# Reviewing changes to a minibinder for a bacterial cytochrome c

On this cytochrome c from Bdellovibrionota, the binder covered a surface of helices and adjoining loops, where a hydrophobic patch lay among several lysines. All structures and binding outcomes here came from a prediction model, and none was measured in an experiment.

Target sequence: MKLFKTAIFMLLLAFSVYASESSPTLKSVMKGLGDSVDELNRGIFYEDFKVIETAAHKIANHPKPKTQLPIVVKTLKERMAKFKSFDSKVHDSAAEIVELARKQDLNSIMEKHTVIMNNCVACHTQFRSEISQALSSFSKNTKAK

Starting binder, 63 residues: MTELEEMKEQMDQVKKEVPDLEELESLIRMYKDWLMDADDANEELIEVLEEMIEEVRRRRRRQ

This is the structural model for those sequences.
Amino acid sequence: MKLFKTAIFMLLLAFSVYASESSPTLKSVMKGLGDSVDELNRGIFYEDFKVIETAAHKIANHPKPKTQLPIVVKTLKERMAKFKSFDSKVHDSAAEIVELARKQDLNSIMEKHTVIMNNCVACHTQFRSEISQALSSFSKNTKAK
Amino acid sequence: MTELEEMKEQMDQVKKEVPDLEELESLIRMYKDWLMDADDANEELIEVLEEMIEEVRRRRRRQ
Repeated sequence: MKLFKTAIFMLLLAFSVYASESSPTLKSVMKGLGDSVDELNRGIFYEDFKVIETAAHKIANHPKPKTQLPIVVKTLKERMAKFKSFDSKVHDSAAEIVELARKQDLNSIMEKHTVIMNNCVACHTQFRSEISQALSSFSKNTKAK
Repeated sequence: MTELEEMKEQMDQVKKEVPDLEELESLIRMYKDWLMDADDANEELIEVLEEMIEEVRRRRRRQ
């Protein structure tokens, strides 16, 4: 029994190291994006182009909720094109800010920041409630038994 | 649970909810396309989705 508990503890520690490959949830992705946008805003307010560059890079390269996409696709169907369009505009504008920060072009950074914020709001007003409900219903159905 | 196992679990629910095989194939293709455009990695997920598409196409031919 003591050796078994020790082996389980060592296995759990090793498993924790290797289990970092799990796909993020949509909720965790959106939290990370929100944190990066907050960082971007702070960089803009203080004219800290290193912070702007770092935050924009995080936005452009945010993780994807790969394993939750089947339910999203089934829910949105043909509207997935619009969902993808919002994501692409956020990504492309953030990638532009990375380069603009290197040039210290604050006015152009603000133009792209506006595109990012508009597309975040557009996606949330059109899709957030519907997607959240679909993912919550899936979770309840898989846990009902 | 691995990323592949998580994807398969959600896909099982989609298959259950979408009995129309033409619609099911279309949904799987949309998901695959989104993964390919937005993600540089995970050839394993893409390969499994392609296999699912081919299986749905075989079932459609038998209808």

The binder's first two helices flanked the target's Pro70, while its third lay mostly away from the interface. Each round changed the best design so far and was compared with it.

## Round 1: W34M and D40W

Together, W34M and D40W ranked better, and both were kept. In helix 2, Met34 retained tryptophan's contacts with the target's Leu69, Met80, Phe83 and Lys84, giving up Lys64. In the following loop, Asp40 had made no steady contact. Trp40 lay against the target's Lys64, Pro65 and Leu69, and hydrogen-bonded to Asp87 and, through its backbone, to Lys66. The ring plausibly buried more surface, though this round could not separate the two changes.

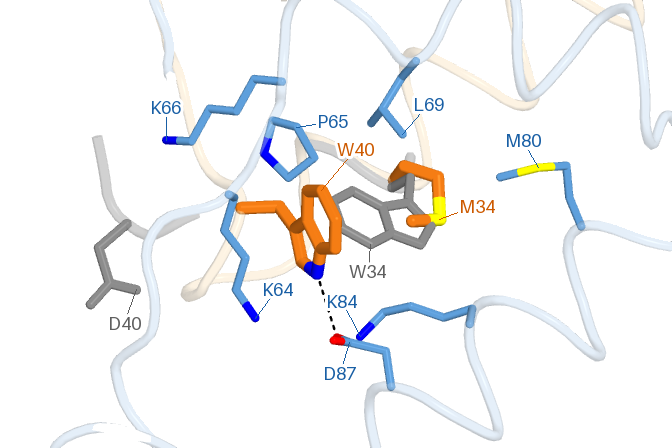
W34M and D40W near the target's Lys64, Leu69, Met80 and Asp87, with old side chains gray, new ones orange and target residues blue. The close-ups each come from a single predicted structure, whose polar contacts are dashed; the text counts only contacts that most of the models share.

## Round 2: L45M

With L45M, predicted binding was far weaker. Leu45, in helix 3, had only grazed the target's Lys66 and Thr67, and methionine made no steady contact. The binder's Gln10 and Gln13 also lost the target's Ile71, suggesting that leucine helped position the helices.

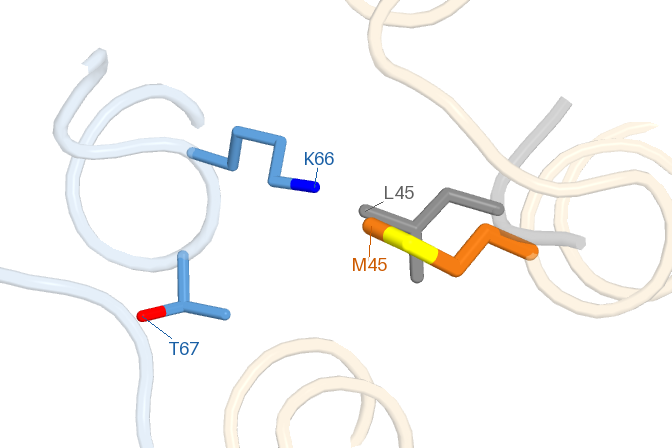
L45M beside the target's Lys66 and Thr67.

## Round 3: E23Y

E23Y scored far below the best design so far. Glu23, in helix 2, had formed a salt bridge with the target's Lys77, which neutral tyrosine could not replace. The model found no reliable placement for the variant.

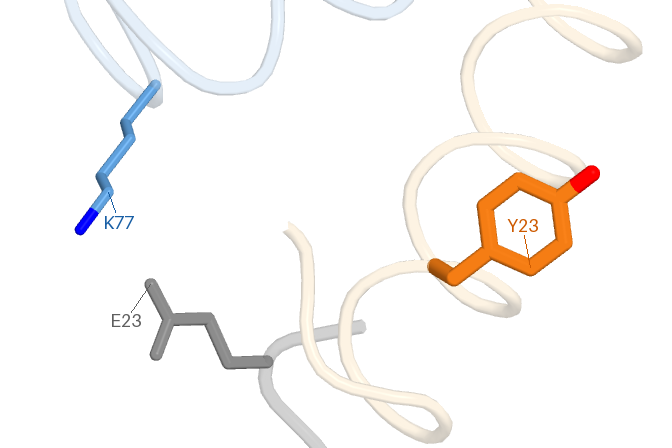
E23Y overlaid on the earlier pose, near the target's Lys77.

## Round 4: D39V

D39V made a much poorer predicted binder. The loop residue Asp39 had rested against the target's His91 and hydrogen-bonded to it. Valine's side chain cannot make that bond, which may explain why the binding position became uncertain.

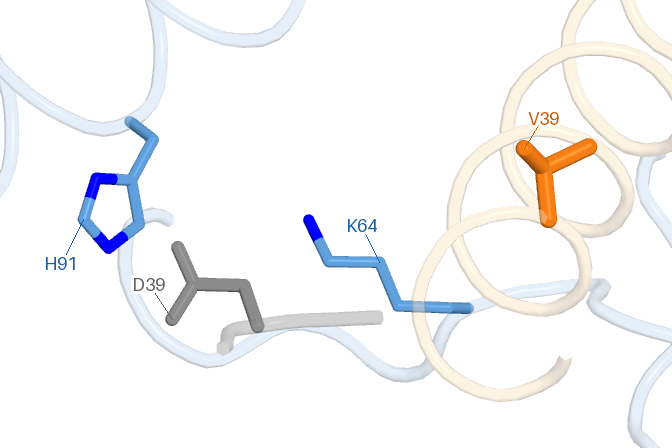
D39V overlaid on the earlier pose, with the target's Lys64 and His91.

## Round 5: T2I and D37E

Predicted affinity was far lower with T2I and D37E. Thr2, at the binder's tip, had no steady partner, while the loop residue Asp37 had a salt bridge to the target's Lys84. Glutamate kept the charge but lengthened the side chain. No dependable complex emerged, and neither change could be blamed alone.

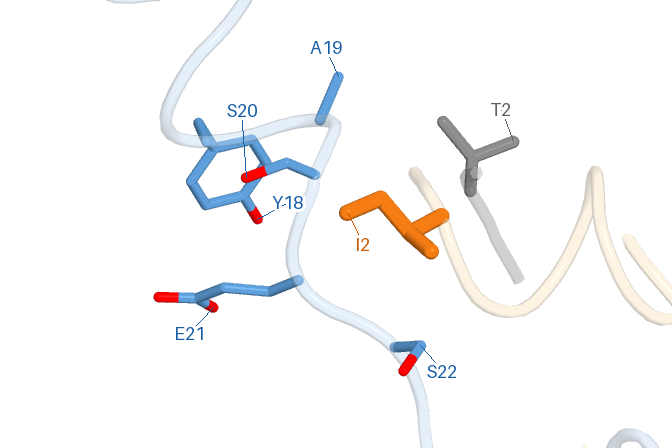
T2I near the target's Ser20, Glu21 and Ser22.

## Round 6: M11R and M30H

The pair M11R and M30H ranked far worse. Met11 in helix 1 had touched the target's Pro70, and Met30 in helix 2 its Val73 and Lys77. Polar replacements probably suited this greasy patch poorly, but the variant could not be placed with confidence, and their separate effects remained unknown.

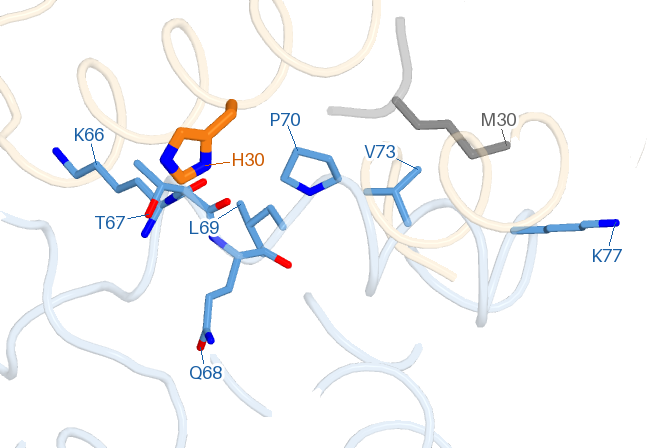
M30H overlaid on the earlier pose, near the target's Pro70, Val73 and Lys77.

## Round 7: E17R

E17R left predicted binding much weaker. Glu17, in helix 1, had lain along the target's Lys74 and formed a salt bridge with it. Arginine removed that attraction and presumably added repulsion, and the model settled on no trustworthy pose.

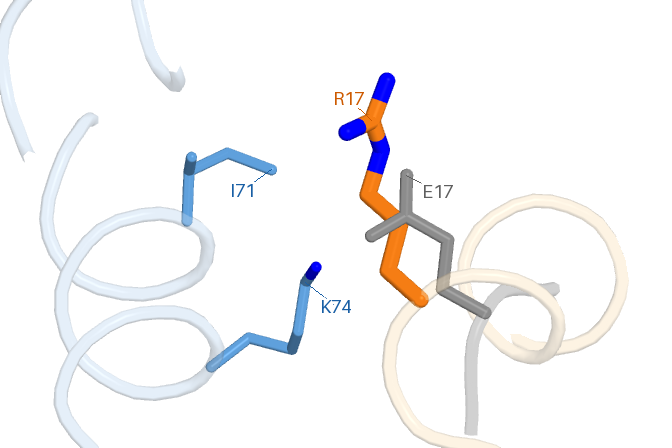
E17R overlaid on the earlier pose, with the target's Ile71 and Lys74.

## Round 8: E23D

The E23D variant scored far below the best design so far. Aspartate kept the negative charge but lost the salt bridge to the target's Lys77, and the binder's Gln10 and Gln13 lost interactions with Ile71. Taken with the tyrosine result, this suggested that position 23 needed both glutamate's charge and its reach.

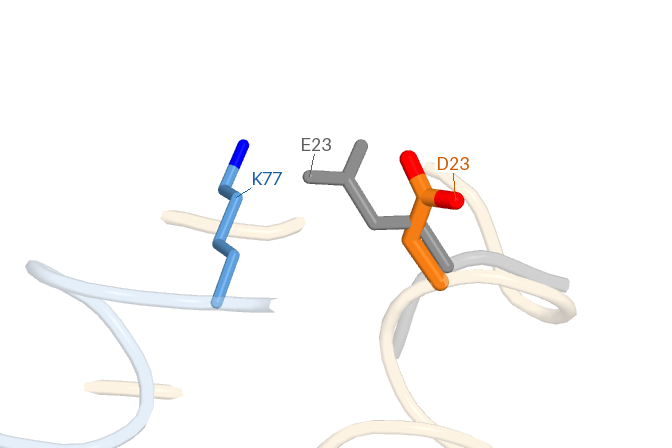
E23D and the target's Lys77.

## Round 9: E6Q

E6Q was a better predicted binder and was carried forward. In helix 1, Gln6 kept glutamate's hydrogen bonds to the target's Thr67 and Ser23 backbone, and still touched Ser22, though without a hydrogen bond. The contacts did not explain the gain, but a neutral amide may have been easier to bury among uncharged partners.

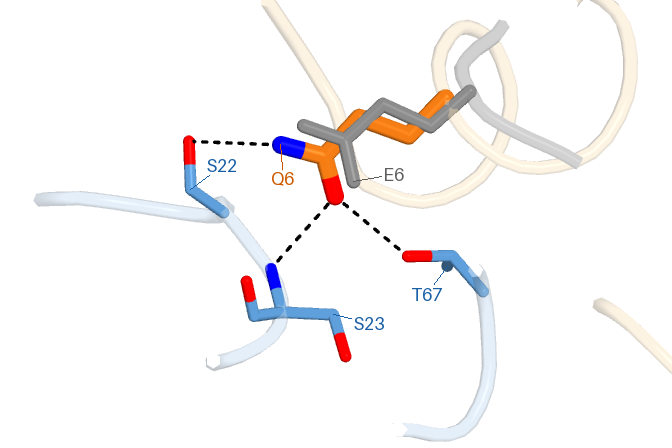
E6Q beside the target's Ser22, Ser23 and Thr67.

## Round 10: E50D

E50D ranked far worse. Neither residue at this helix 3 position touched the target steadily, yet contacts shifted elsewhere. The binder's Glu3 gained a salt bridge to the target's Lys66, while its Met34, Asp37 and Asp39 lost packing against Phe83, Lys84 and His91, respectively. Aspartate favors helices less than glutamate does, so it may have disturbed the fold.

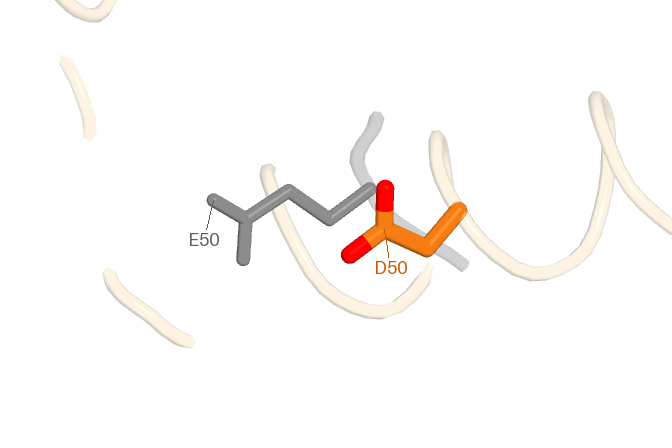
E50D, with no target residue near enough to draw.

## Round 11: E17R

Repeated on the design containing Gln6, E17R again gave far lower predicted affinity. The acid paired with the target's Lys74 was gone, and the binder's placement was once more uncertain.

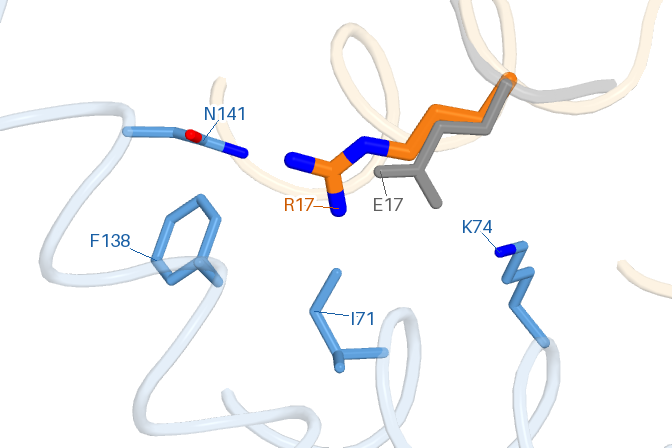
E17R overlaid on the earlier pose, with the target's Ile71, Lys74, Phe138 and Asn141.

## Round 12: E9L

E9L scored about level with the best design so far and was not kept. In helix 1, Glu9 had brushed the target's Phe138 and Thr142, and leucine only brushed Phe138. The position was probably too peripheral for a hydrophobic side chain to bury much surface.

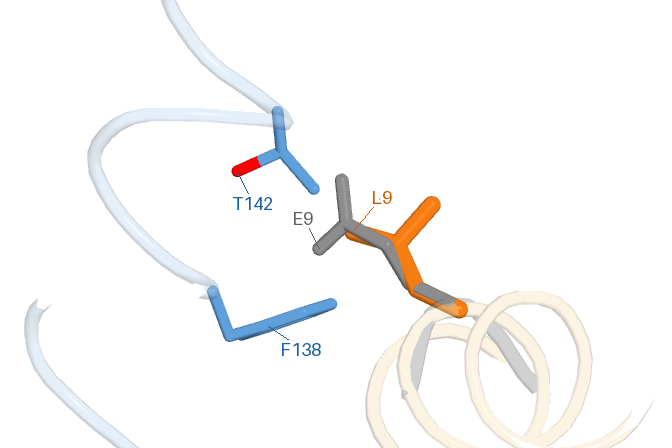
E9L near the target's Phe138 and Thr142.

## Round 13: A38D

Predicted binding was stronger with A38D, which was retained. Neither alanine nor aspartate at this loop position made a steady target contact, so the contacts offered no explanation. The acid might have steadied the loop or complemented the lysine-rich surface from a distance.

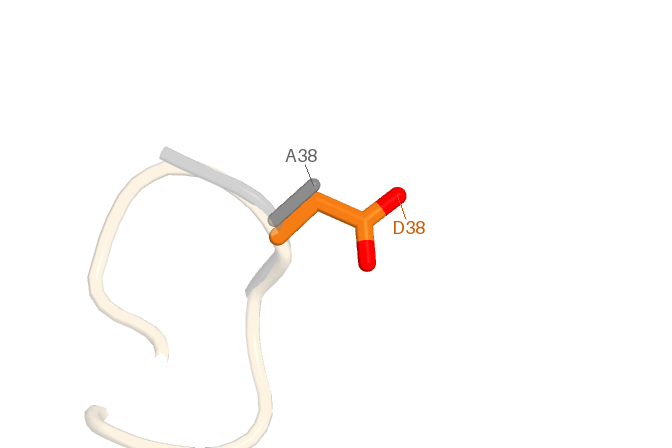
A38D, with no target residue within drawing range.

## Round 14: L45M

On the updated design, L45M again ranked far worse. Leucine's faint contact with the target's Lys66 and Thr67 disappeared. The binder's Glu3 and Trp40 gained interactions with Lys66, but its Met7, Asp37 and Trp40 lost packing against the target's Thr67, Lys84 and Pro65, respectively. This again suggested a supporting role for leucine.

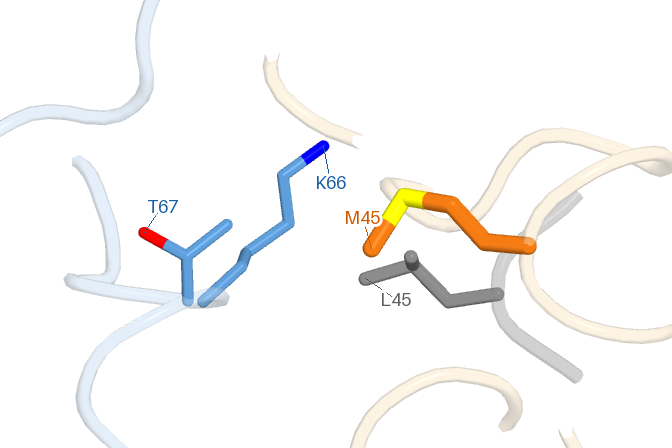
L45M with the target's Lys66 and Thr67.

## Round 15: W40D

Restoring aspartate through W40D gave a poorer predicted binder. The backbone hydrogen bond to the target's Lys66 survived, but the ring's contacts with Lys64, Pro65, Leu69 and Phe83 vanished, along with its hydrogen bond to Asp87. A new salt bridge from the binder's Asp38 to Lys66 did not compensate. This reversal isolated a benefit of Trp40, while that of Met34 remained untested.

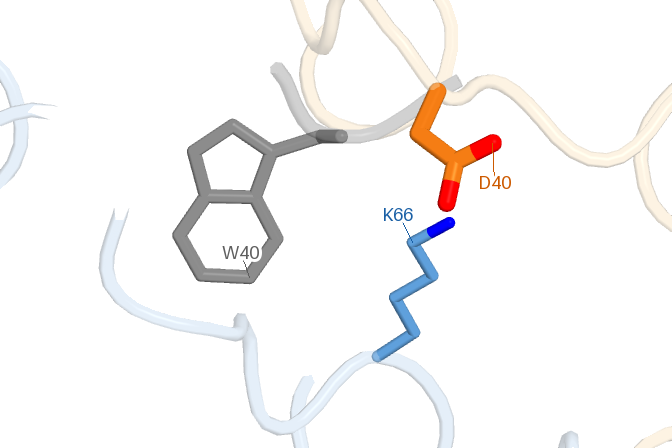
W40D near the target's Lys66, with the old binder overlaid on the new pose.

## Round 16: E17Y

E17Y scored far below the best design so far, and the model could not place it reliably. Tyrosine, like arginine, could not form a salt bridge with the target's Lys74. Since a neutral residue also fared badly, losing the acid seemed a better common explanation than repulsion alone.

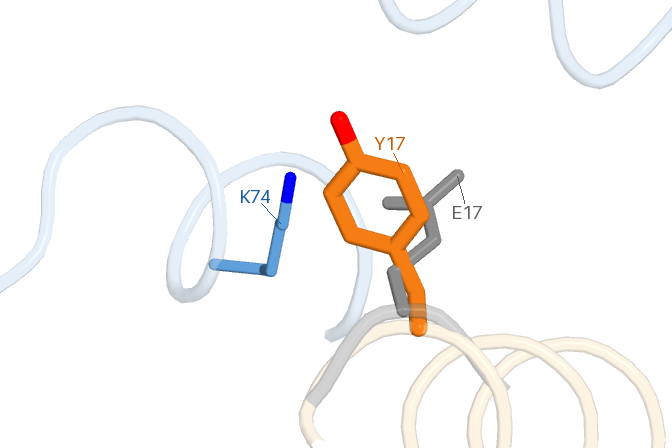
E17Y overlaid on the earlier pose, beside the target's Lys74.

## Round 17: Q10V

Predicted affinity was higher with Q10V, and the change was kept. In helix 1, Gln10 had touched the target's Gln68, Pro70, Ile71 and Phe138 and hydrogen-bonded to the Ile71 backbone. Valine retained only the packing against Ile71 and Phe138. The binder's Val14 newly reached Phe138, and its Gln13 traded Ile71 for Thr142, although its Lys16 approached the target's like-charged Lys145. A compact hydrophobic residue probably let the helix settle more snugly against Phe138.

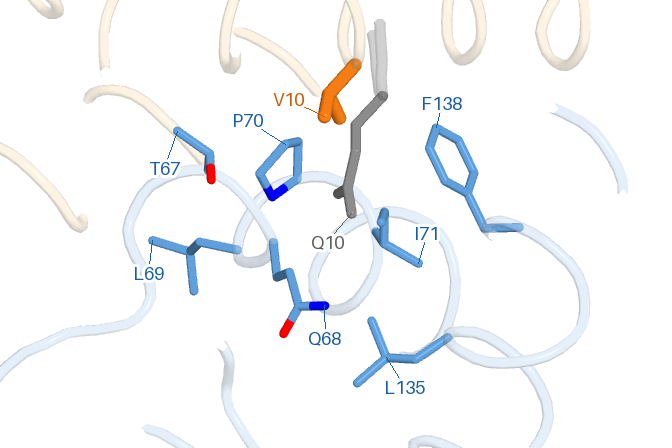
Q10V among the target's Gln68, Pro70, Ile71 and Phe138.

## What the predictions favor on this target

The best design overall carried E6Q, Q10V, W34M, A38D and D40W. It ranked far better than the start and had a confidently modelled interface.

Final sequence: MTELEQMKEVMDQVKKEVPDLEELESLIRMYKDMLMDDDWANEELIEVLEEMIEEVRRRRRRQ

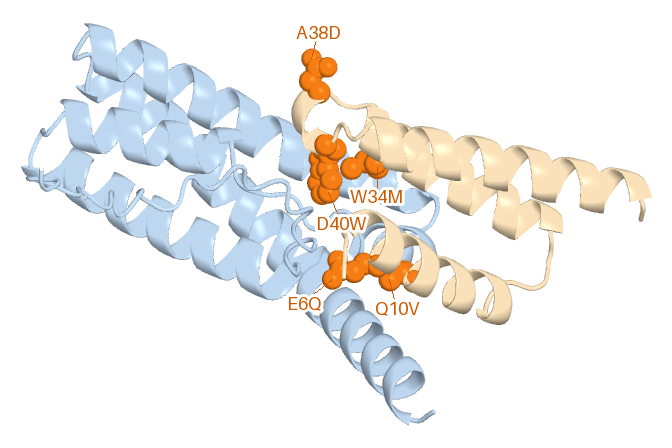
The final complex, with the target pale blue, the binder pale orange and side chains that differ from the start as orange spheres.

The predictions favored a hydrophobic center edged with well-placed acids. Gains came from valine at binder position 10, against the target's Ile71 and Phe138, and tryptophan at 40, spanning Lys64, Pro65, Leu69 and Asp87. The binder's Met11, Leu27, Met30, Tyr31 and Met34 covered the patch around the target's Leu69, Pro70, Val73 and Met80, though none was tested alone.

At the edge, the predictions favored glutamates at binder positions 17 and 23 for the target's Lys74 and Lys77, and aspartate at 39 for His91. The binder's Asp37 paired with Lys84 but was never changed by itself. Neutral glutamine was preferred at 6 and, for unclear reasons, aspartate at 38.

The predictions argued against removing the acids at 17, 23 and 39, shortening Glu23, or making Met11 and Met30 polar together. They also disfavored L45M and E50D, conservative changes in a helix that scarcely met the target.